# A nanobody against a bacterial HEPN domain protein, swap by swap

The nanobody covered a surface of a bacterial HEPN domain-containing protein where helices met loops. The helices offered a mixture of hydrophobic, polar and charged side chains, and beside them ran a loop containing serine, asparagine and proline.

Target sequence: MSPHTYQQWLAVAKQRASDAEAISKHQPQSVGSVYLAGYAIECSLKALLHRQGRPFPQHGNEGHNLKGLWEASGFRLCDLQDTKGIQTFFLQEWNTAWRYETTIPSNPGLAIADLMQGAKLLTGKIQTAVRRRPKRR

Starting nanobody: QVQLQESGGGLVQPGGSLRLSCAASGFTFSDYFMRWYRQAPGEEREFVAFISPSGSSTNYADSVKGRFTISRDNGKNTLYLQMNSLKPEDTAVYFCVAPAGGNGYSWGQGTQVTVSS

Predicted structure:
Amino acid sequence: MSPHTYQQWLAVAKQRASDAEAISKHQPQSVGSVYLAGYAIECSLKALLHRQGRPFPQHGNEGHNLKGLWEASGFRLCDLQDTKGIQTFFLQEWNTAWRYETTIPSNPGLAIADLMQGAKLLTGKIQTAVRRRPKRR
Amino acid sequence: QVQLQESGGGLVQPGGSLRLSCAASGFTFSDYFMRWYRQAPGEEREFVAFISPSGSSTNYADSVKGRFTISRDNGKNTLYLQMNSLKPEDTAVYFCVAPAGGNGYSWGQGTQVTVSS
Repeated sequence: MSPHTYQQWLAVAKQRASDAEAISKHQPQSVGSVYLAGYAIECSLKALLHRQGRPFPQHGNEGHNLKGLWEASGFRLCDLQDTKGIQTFFLQEWNTAWRYETTIPSNPGLAIADLMQGAKLLTGKIQTAVRRRPKRR
Repeated sequence: QVQLQESGGGLVQPGGSLRLSCAASGFTFSDYFMRWYRQAPGEEREFVAFISPSGSSTNYADSVKGRFTISRDNGKNTLYLQMNSLKPEDTAVYFCVAPAGGNGYSWGQGTQVTVSS
């Protein structure tokens, strides 16, 4: 059952981030940690969109389109100071097919630990935006 | 709308060189990871090279490492592939590829490279 409130979306996001951290701690080279971190980002963006009163696809390919969710929330890629590309990589390259991978496909040399840091930076930025104003609509 | 137009393909002898270009428009090129793929007749599309938005990080398929160099000029919205020491097995249509988000990619029309004695 899909979440119905922005608080429920945010709770899912935080749980996925915690799950990703646990995997990363014990299996530092695991794609699984980065795969789950992508869902932490997705659910954080859905929490924000819900709080903004903006529609978003909850299911299917568009529901997992991090770049689409990011832009729909009012963010731009140029708003990230992301010289290493560790945040941008999630927005542009993360997808659900990673559930079938043992390595990140065609990775331009970004370490798993750096990608985990990128996910923390992204979720932090998004969740700060979730908290800034109560949604009335 | 994303537009990608490859150029620079042609016929070249083994051991020769070619430089492919991809003109990009319809998006903020400098914000995007970019790729080259290739497809030989009867084969699946094959990853060739990957470059980060700033150009600071690159990766290559093992079959082309040391021979091919991916680069970009963000001021000209252009992606490049310098191909040196070309072999007959490099014969393929080469595609410029941009991420479209989710599970999707935007593909150029491709440029033919033929390596033949």

Residues are numbered sequentially along each chain, without an antibody numbering scheme. At the start, the binder's CDR1 lay against target K67, L77 and the helical stretch from T88 to E93, where binder R35 formed a salt bridge with E93. CDR2 and framework residue F47 covered the target's S106–P108 loop, while CDR3 reached target Q92 and N95.

Every effect on binding described here, like every structure, was computed rather than measured. Each round tested one swap against the parent sequence, meaning the best design up to that point.

## Round 1: T58D

Replacing T58 in CDR2 with aspartate was expected to leave affinity about the same. The threonine only grazed target P108, and so did the aspartate, whose charge found no partner. The parent sequence was retained.

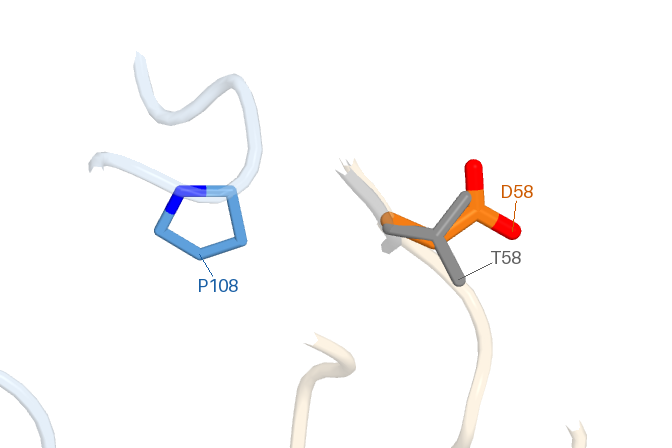
T58D beside target P108, with the old side chain in gray, the new one in orange and the target in blue. Each close-up shows one of several predicted models, with close polar atoms joined by dashes; the text counts only contacts that most of the models share.

## Round 2: P99L

With leucine in place of P99 in CDR3, the nanobody was predicted to bind much more weakly. The proline had rested against target Q92, but the variant could not be placed reliably, so its contacts were unknown. Proline's ring restricts the backbone and may have held CDR3 in a suitable shape. The swap was dropped.

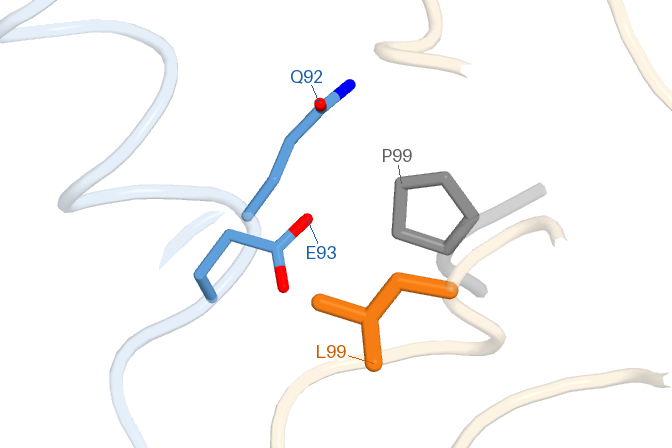
P99L with target Q92 and E93.

## Round 3: P53K

The CDR2 swap P53K was expected to reduce affinity sharply. P53 had made only glancing contact with target T88, yet the lysine variant had no dependable binding position. So little contact could hardly explain the loss, which suggested a role for proline in shaping the CDR2 turn. P53 stayed.

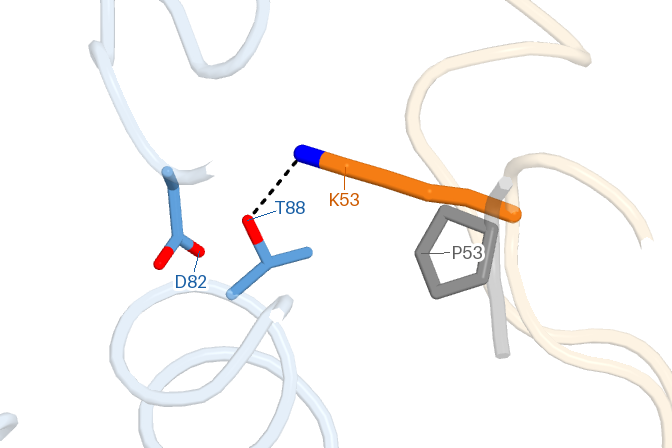
P53K with target D82 and T88.

## Round 4: T58F

The modelled interface improved when T58 in CDR2 became phenylalanine. Where threonine had merely brushed target P108, the backbone of F58 formed a hydrogen bond with that residue's backbone. The ring's contribution was therefore probably indirect, perhaps settling this stretch of the binder into a better alignment. T58F entered the parent sequence.

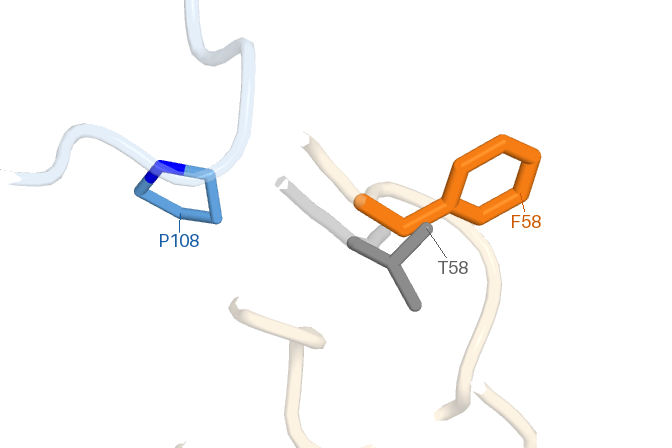
T58F beside target P108.

## Round 5: Y32V

The variant carrying Y32V in CDR1 was expected to be a far weaker binder. Tyrosine had lain against target K67, L77 and Q92, which the shorter valine scarcely reached. Binder F33 gained contact with target Q92 but lost L110, binder F50 lost target N107, and the backbone hydrogen bond from binder D31 to Q92 disappeared. The broad ring seemed to help seat its neighbours too, and Y32 was kept.

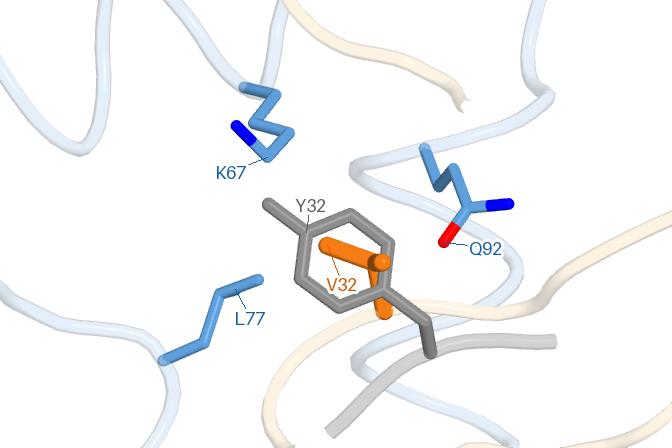
Y32V with target K67, L77 and Q92.

## Round 6: F50V

Exchanging F50 in CDR2 for valine was expected to enhance affinity. Phenylalanine had touched target F89, E93, S106, N107 and P108, whereas valine kept only P108. However, binder R35 gained a hydrogen bond to the backbone of target S106. The bulky ring may have obstructed that polar pairing, so its extensive contacts need not have meant a good fit. F50V was carried forward alongside T58F.

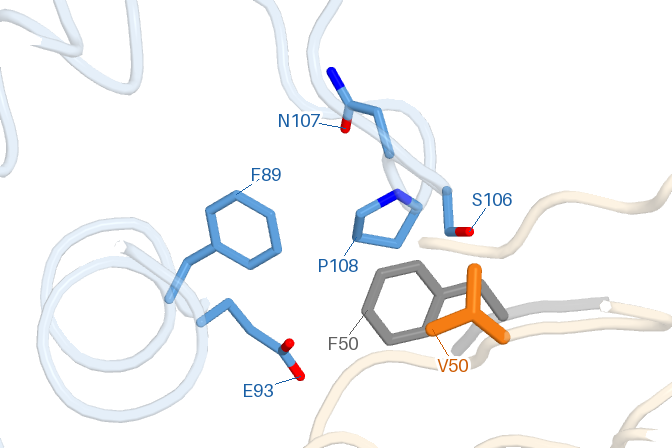
F50V with target F89, E93, S106, N107 and P108.

## Round 7: F33G

The modelled interface deteriorated severely with F33G in CDR1. Phenylalanine had nestled among target G85, T88, F89, P108 and L110 while its backbone hydrogen-bonded to Q92. With glycine, no trustworthy arrangement of the complex emerged. The swap probably removed a hydrophobic anchor spanning helix and loop, and may also have loosened CDR1. It was discarded.

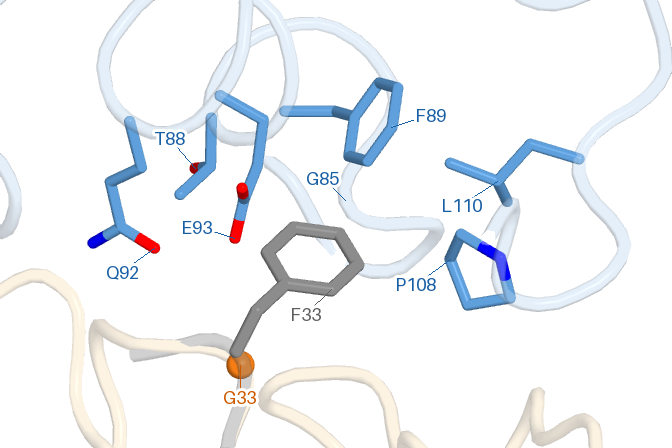
F33G, with the variant laid onto the earlier design's pose, among target G85, T88, F89, Q92, E93, P108 and L110.

## Round 8: P53V

A nanobody with valine replacing P53 in CDR2 was predicted to bind far more weakly. Valine skimmed target T88 just as proline had, and binder S57 even gained a hydrogen bond to the backbone of target P108. These contacts did not explain the result. Since both a long charged residue and a small hydrophobic one fared badly here, proline's backbone geometry was the likelier requirement. The parent sequence kept P53.

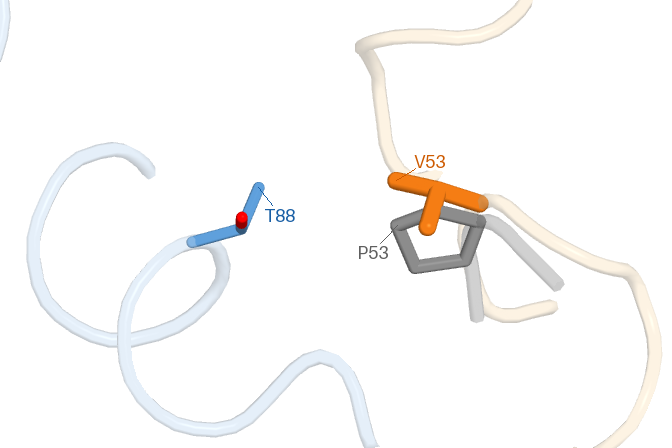
P53V beside target T88.

## Round 9: N103S

Serine at CDR3 position 103, in place of asparagine, left the modelled interface about as good as before. The shorter side chain drew back to a faint contact with target N95, while binder Y32 gained a hydrogen bond to target K67. These changes either offset each other or mattered little, and the swap was not adopted.

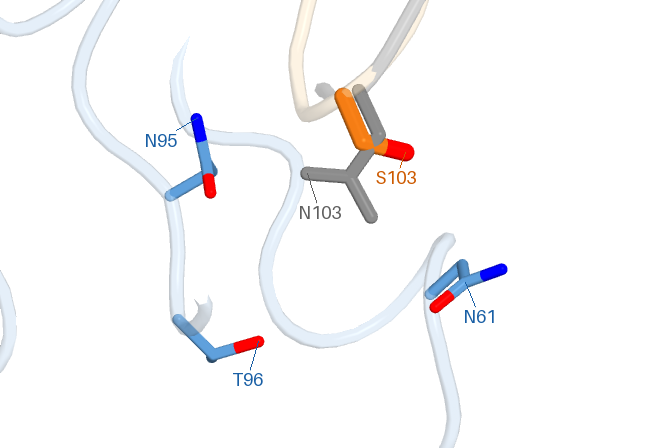
N103S with target N61, N95 and T96.

## Round 10: G101Y

G101Y, in CDR3, was expected to reduce affinity greatly. Glycine had sat at the edge of contact with target N65 and K67, while tyrosine leaned on E62 and G68. Binder G102 lost its backbone hydrogen bond to N65, although binder Y32 gained one to K67. Accommodating the rigid ring may have displaced the loop at a cost its new contacts could not repay. G101 remained.

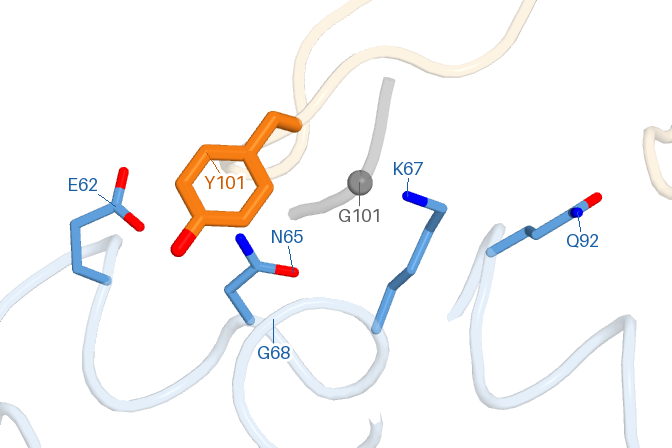
G101Y with target E62, N65, K67, G68 and Q92.

## Round 11: N103D

The CDR3 variant N103D was predicted to bind about as tightly as the parent sequence. Aspartate resembles asparagine in shape, and it preserved the contact with target N95. The added charge had no evident effect, and the swap was set aside.

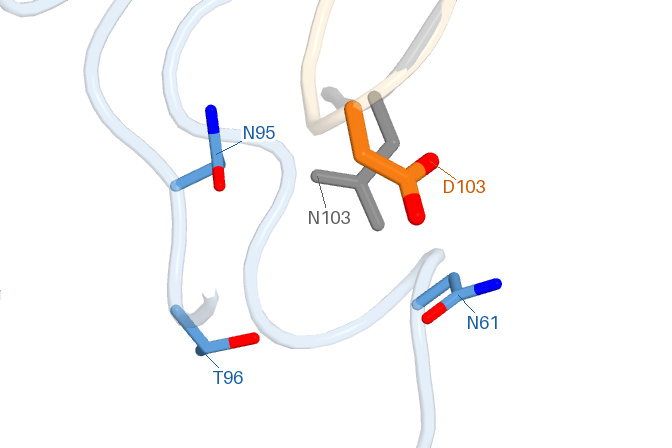
N103D with target N61, N95 and T96.

## Round 12: P99I

When isoleucine replaced P99 in CDR3, the modelled interface deteriorated markedly. The residue's contact shifted from target Q92 to E93. Further along the loop, G102 lost its backbone hydrogen bond to target N65, and N103 came away from target N95. Binder Y32 gained a hydrogen bond to target K67 but lost contact with L77. Together with P99L, this suggested that proline organized CDR3 in a way larger aliphatic residues could not. P99 was retained.

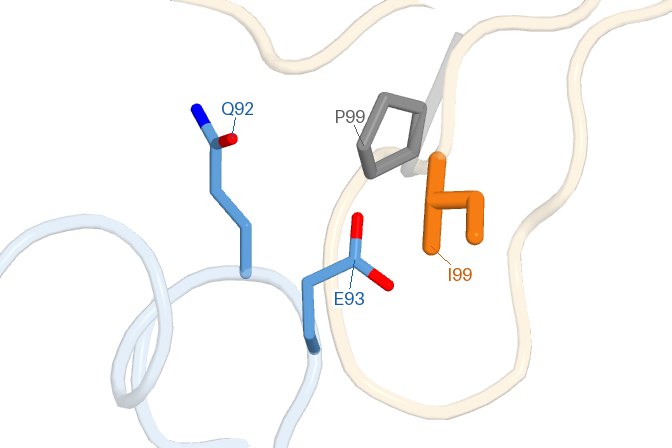
P99I with target Q92 and E93.

## Round 13: G101Q

Little change in affinity was expected from G101Q in CDR3. Glycine's marginal contacts with target N65 and K67 gave way to a glutamine with no consistent partner. Binder G102 lost its backbone hydrogen bond to N65, but binder N103 left target N95 to lie against N65 and hydrogen-bond to the backbone of target N61. Flexible glutamine apparently allowed a compensating arrangement that tyrosine had not. The parent sequence was unchanged.

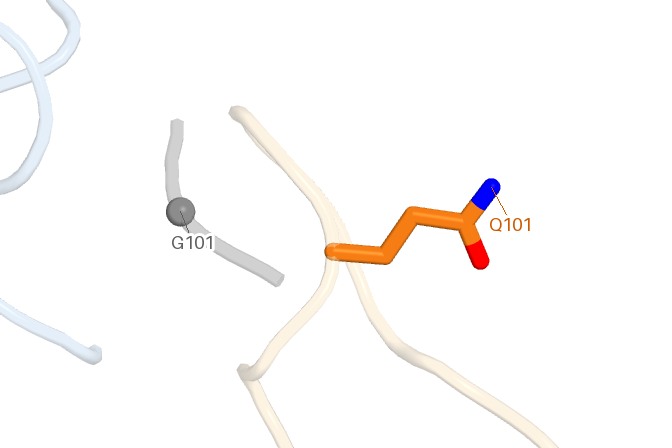
G101Q, with the old binder laid onto the new pose and no target residue close enough to be drawn.

## Round 14: F58Y

With tyrosine replacing F58 in CDR2, the design was expected to be an equally good binder, or nearly so. The backbone hydrogen bond with target P108 persisted, consistent with either aromatic ring supporting the same geometry. The hydroxyl added no apparent benefit, and F58 stayed.

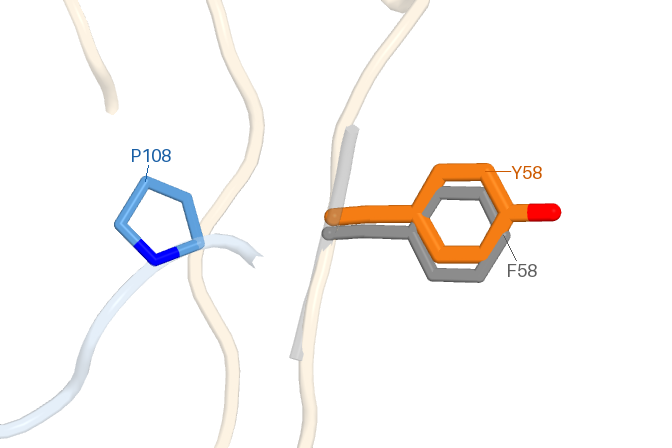
F58Y beside target P108.

## Round 15: N103G

Changing N103 in CDR3 to glycine gave a nanobody predicted to bind more tightly. Close contact with target N95 became a light touch on W94 and N95. Binder Y32 gained a hydrogen bond to target K67, and binder G102 lost its backbone bond to target N65. Both changes had also accompanied unfavorable swaps, so the contacts did not account for the gain. Glycine may have permitted a backbone conformation less accessible to asparagine, serine or aspartate. N103G was kept.

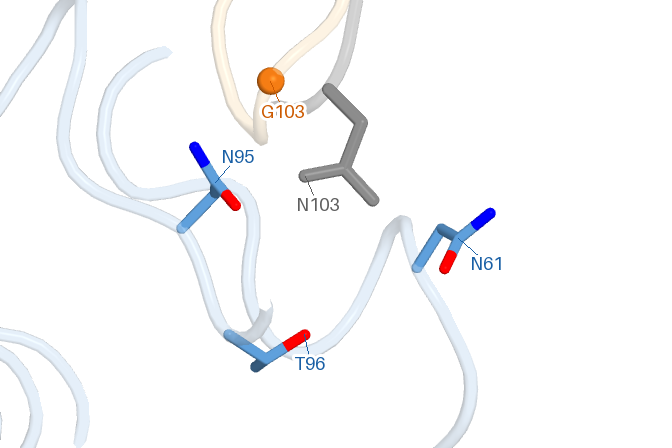
N103G with target N61, N95 and T96.

## The resulting design: F50V/T58F/N103G

The best design overall carried F50V/T58F/N103G. It was expected to be a much stronger binder than the starting nanobody, and its interface was modelled with confidence.

Final sequence: QVQLQESGGGLVQPGGSLRLSCAASGFTFSDYFMRWYRQAPGEEREFVAVISPSGSSFNYADSVKGRFTISRDNGKNTLYLQMNSLKPEDTAVYFCVAPAGGGGYSWGQGTQVTVSS

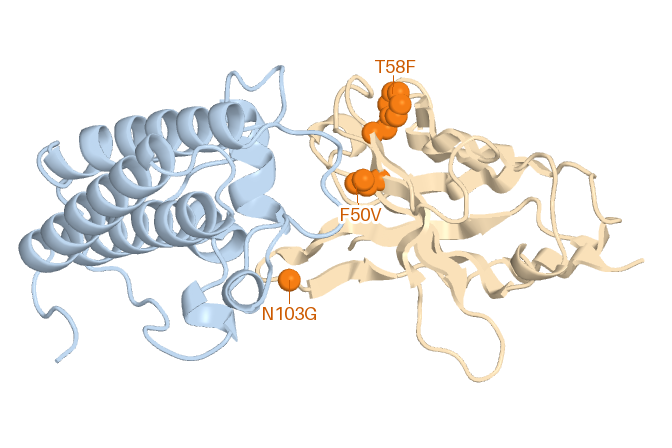
The whole final complex, with the target in pale blue, the binder in pale orange and the side chains that differ from the start as orange spheres.

## What this target wants from a binder

The predictions favored an interface built on aromatic residues in CDR1. Binder F33 covered the largely hydrophobic patch around target F89, P108 and L110, while Y32 lay against target K67 and Q92 and hydrogen-bonded to the lysine. Target Q92 also met the backbones of binder D31 and F33, and target E93 paired with the positive charge of binder R35, although D31 and R35 were never varied.

Along the target's S106–P108 loop, the models favored hydrogen bonds to the backbone, made by binder R35, F58 and N59. That arrangement went with a compact valine at binder position 50 and an aromatic residue, phenylalanine or tyrosine, at 58. Elsewhere in the binder they favored proline at 53 and 99 and glycine at 103, probably for the loop shapes these allowed.

The predictions argued against trimming the binder's rings at 32 and 33, replacing either of those prolines, or introducing a bulky aromatic at 101. A negative charge at 58 or 103 brought no predicted benefit.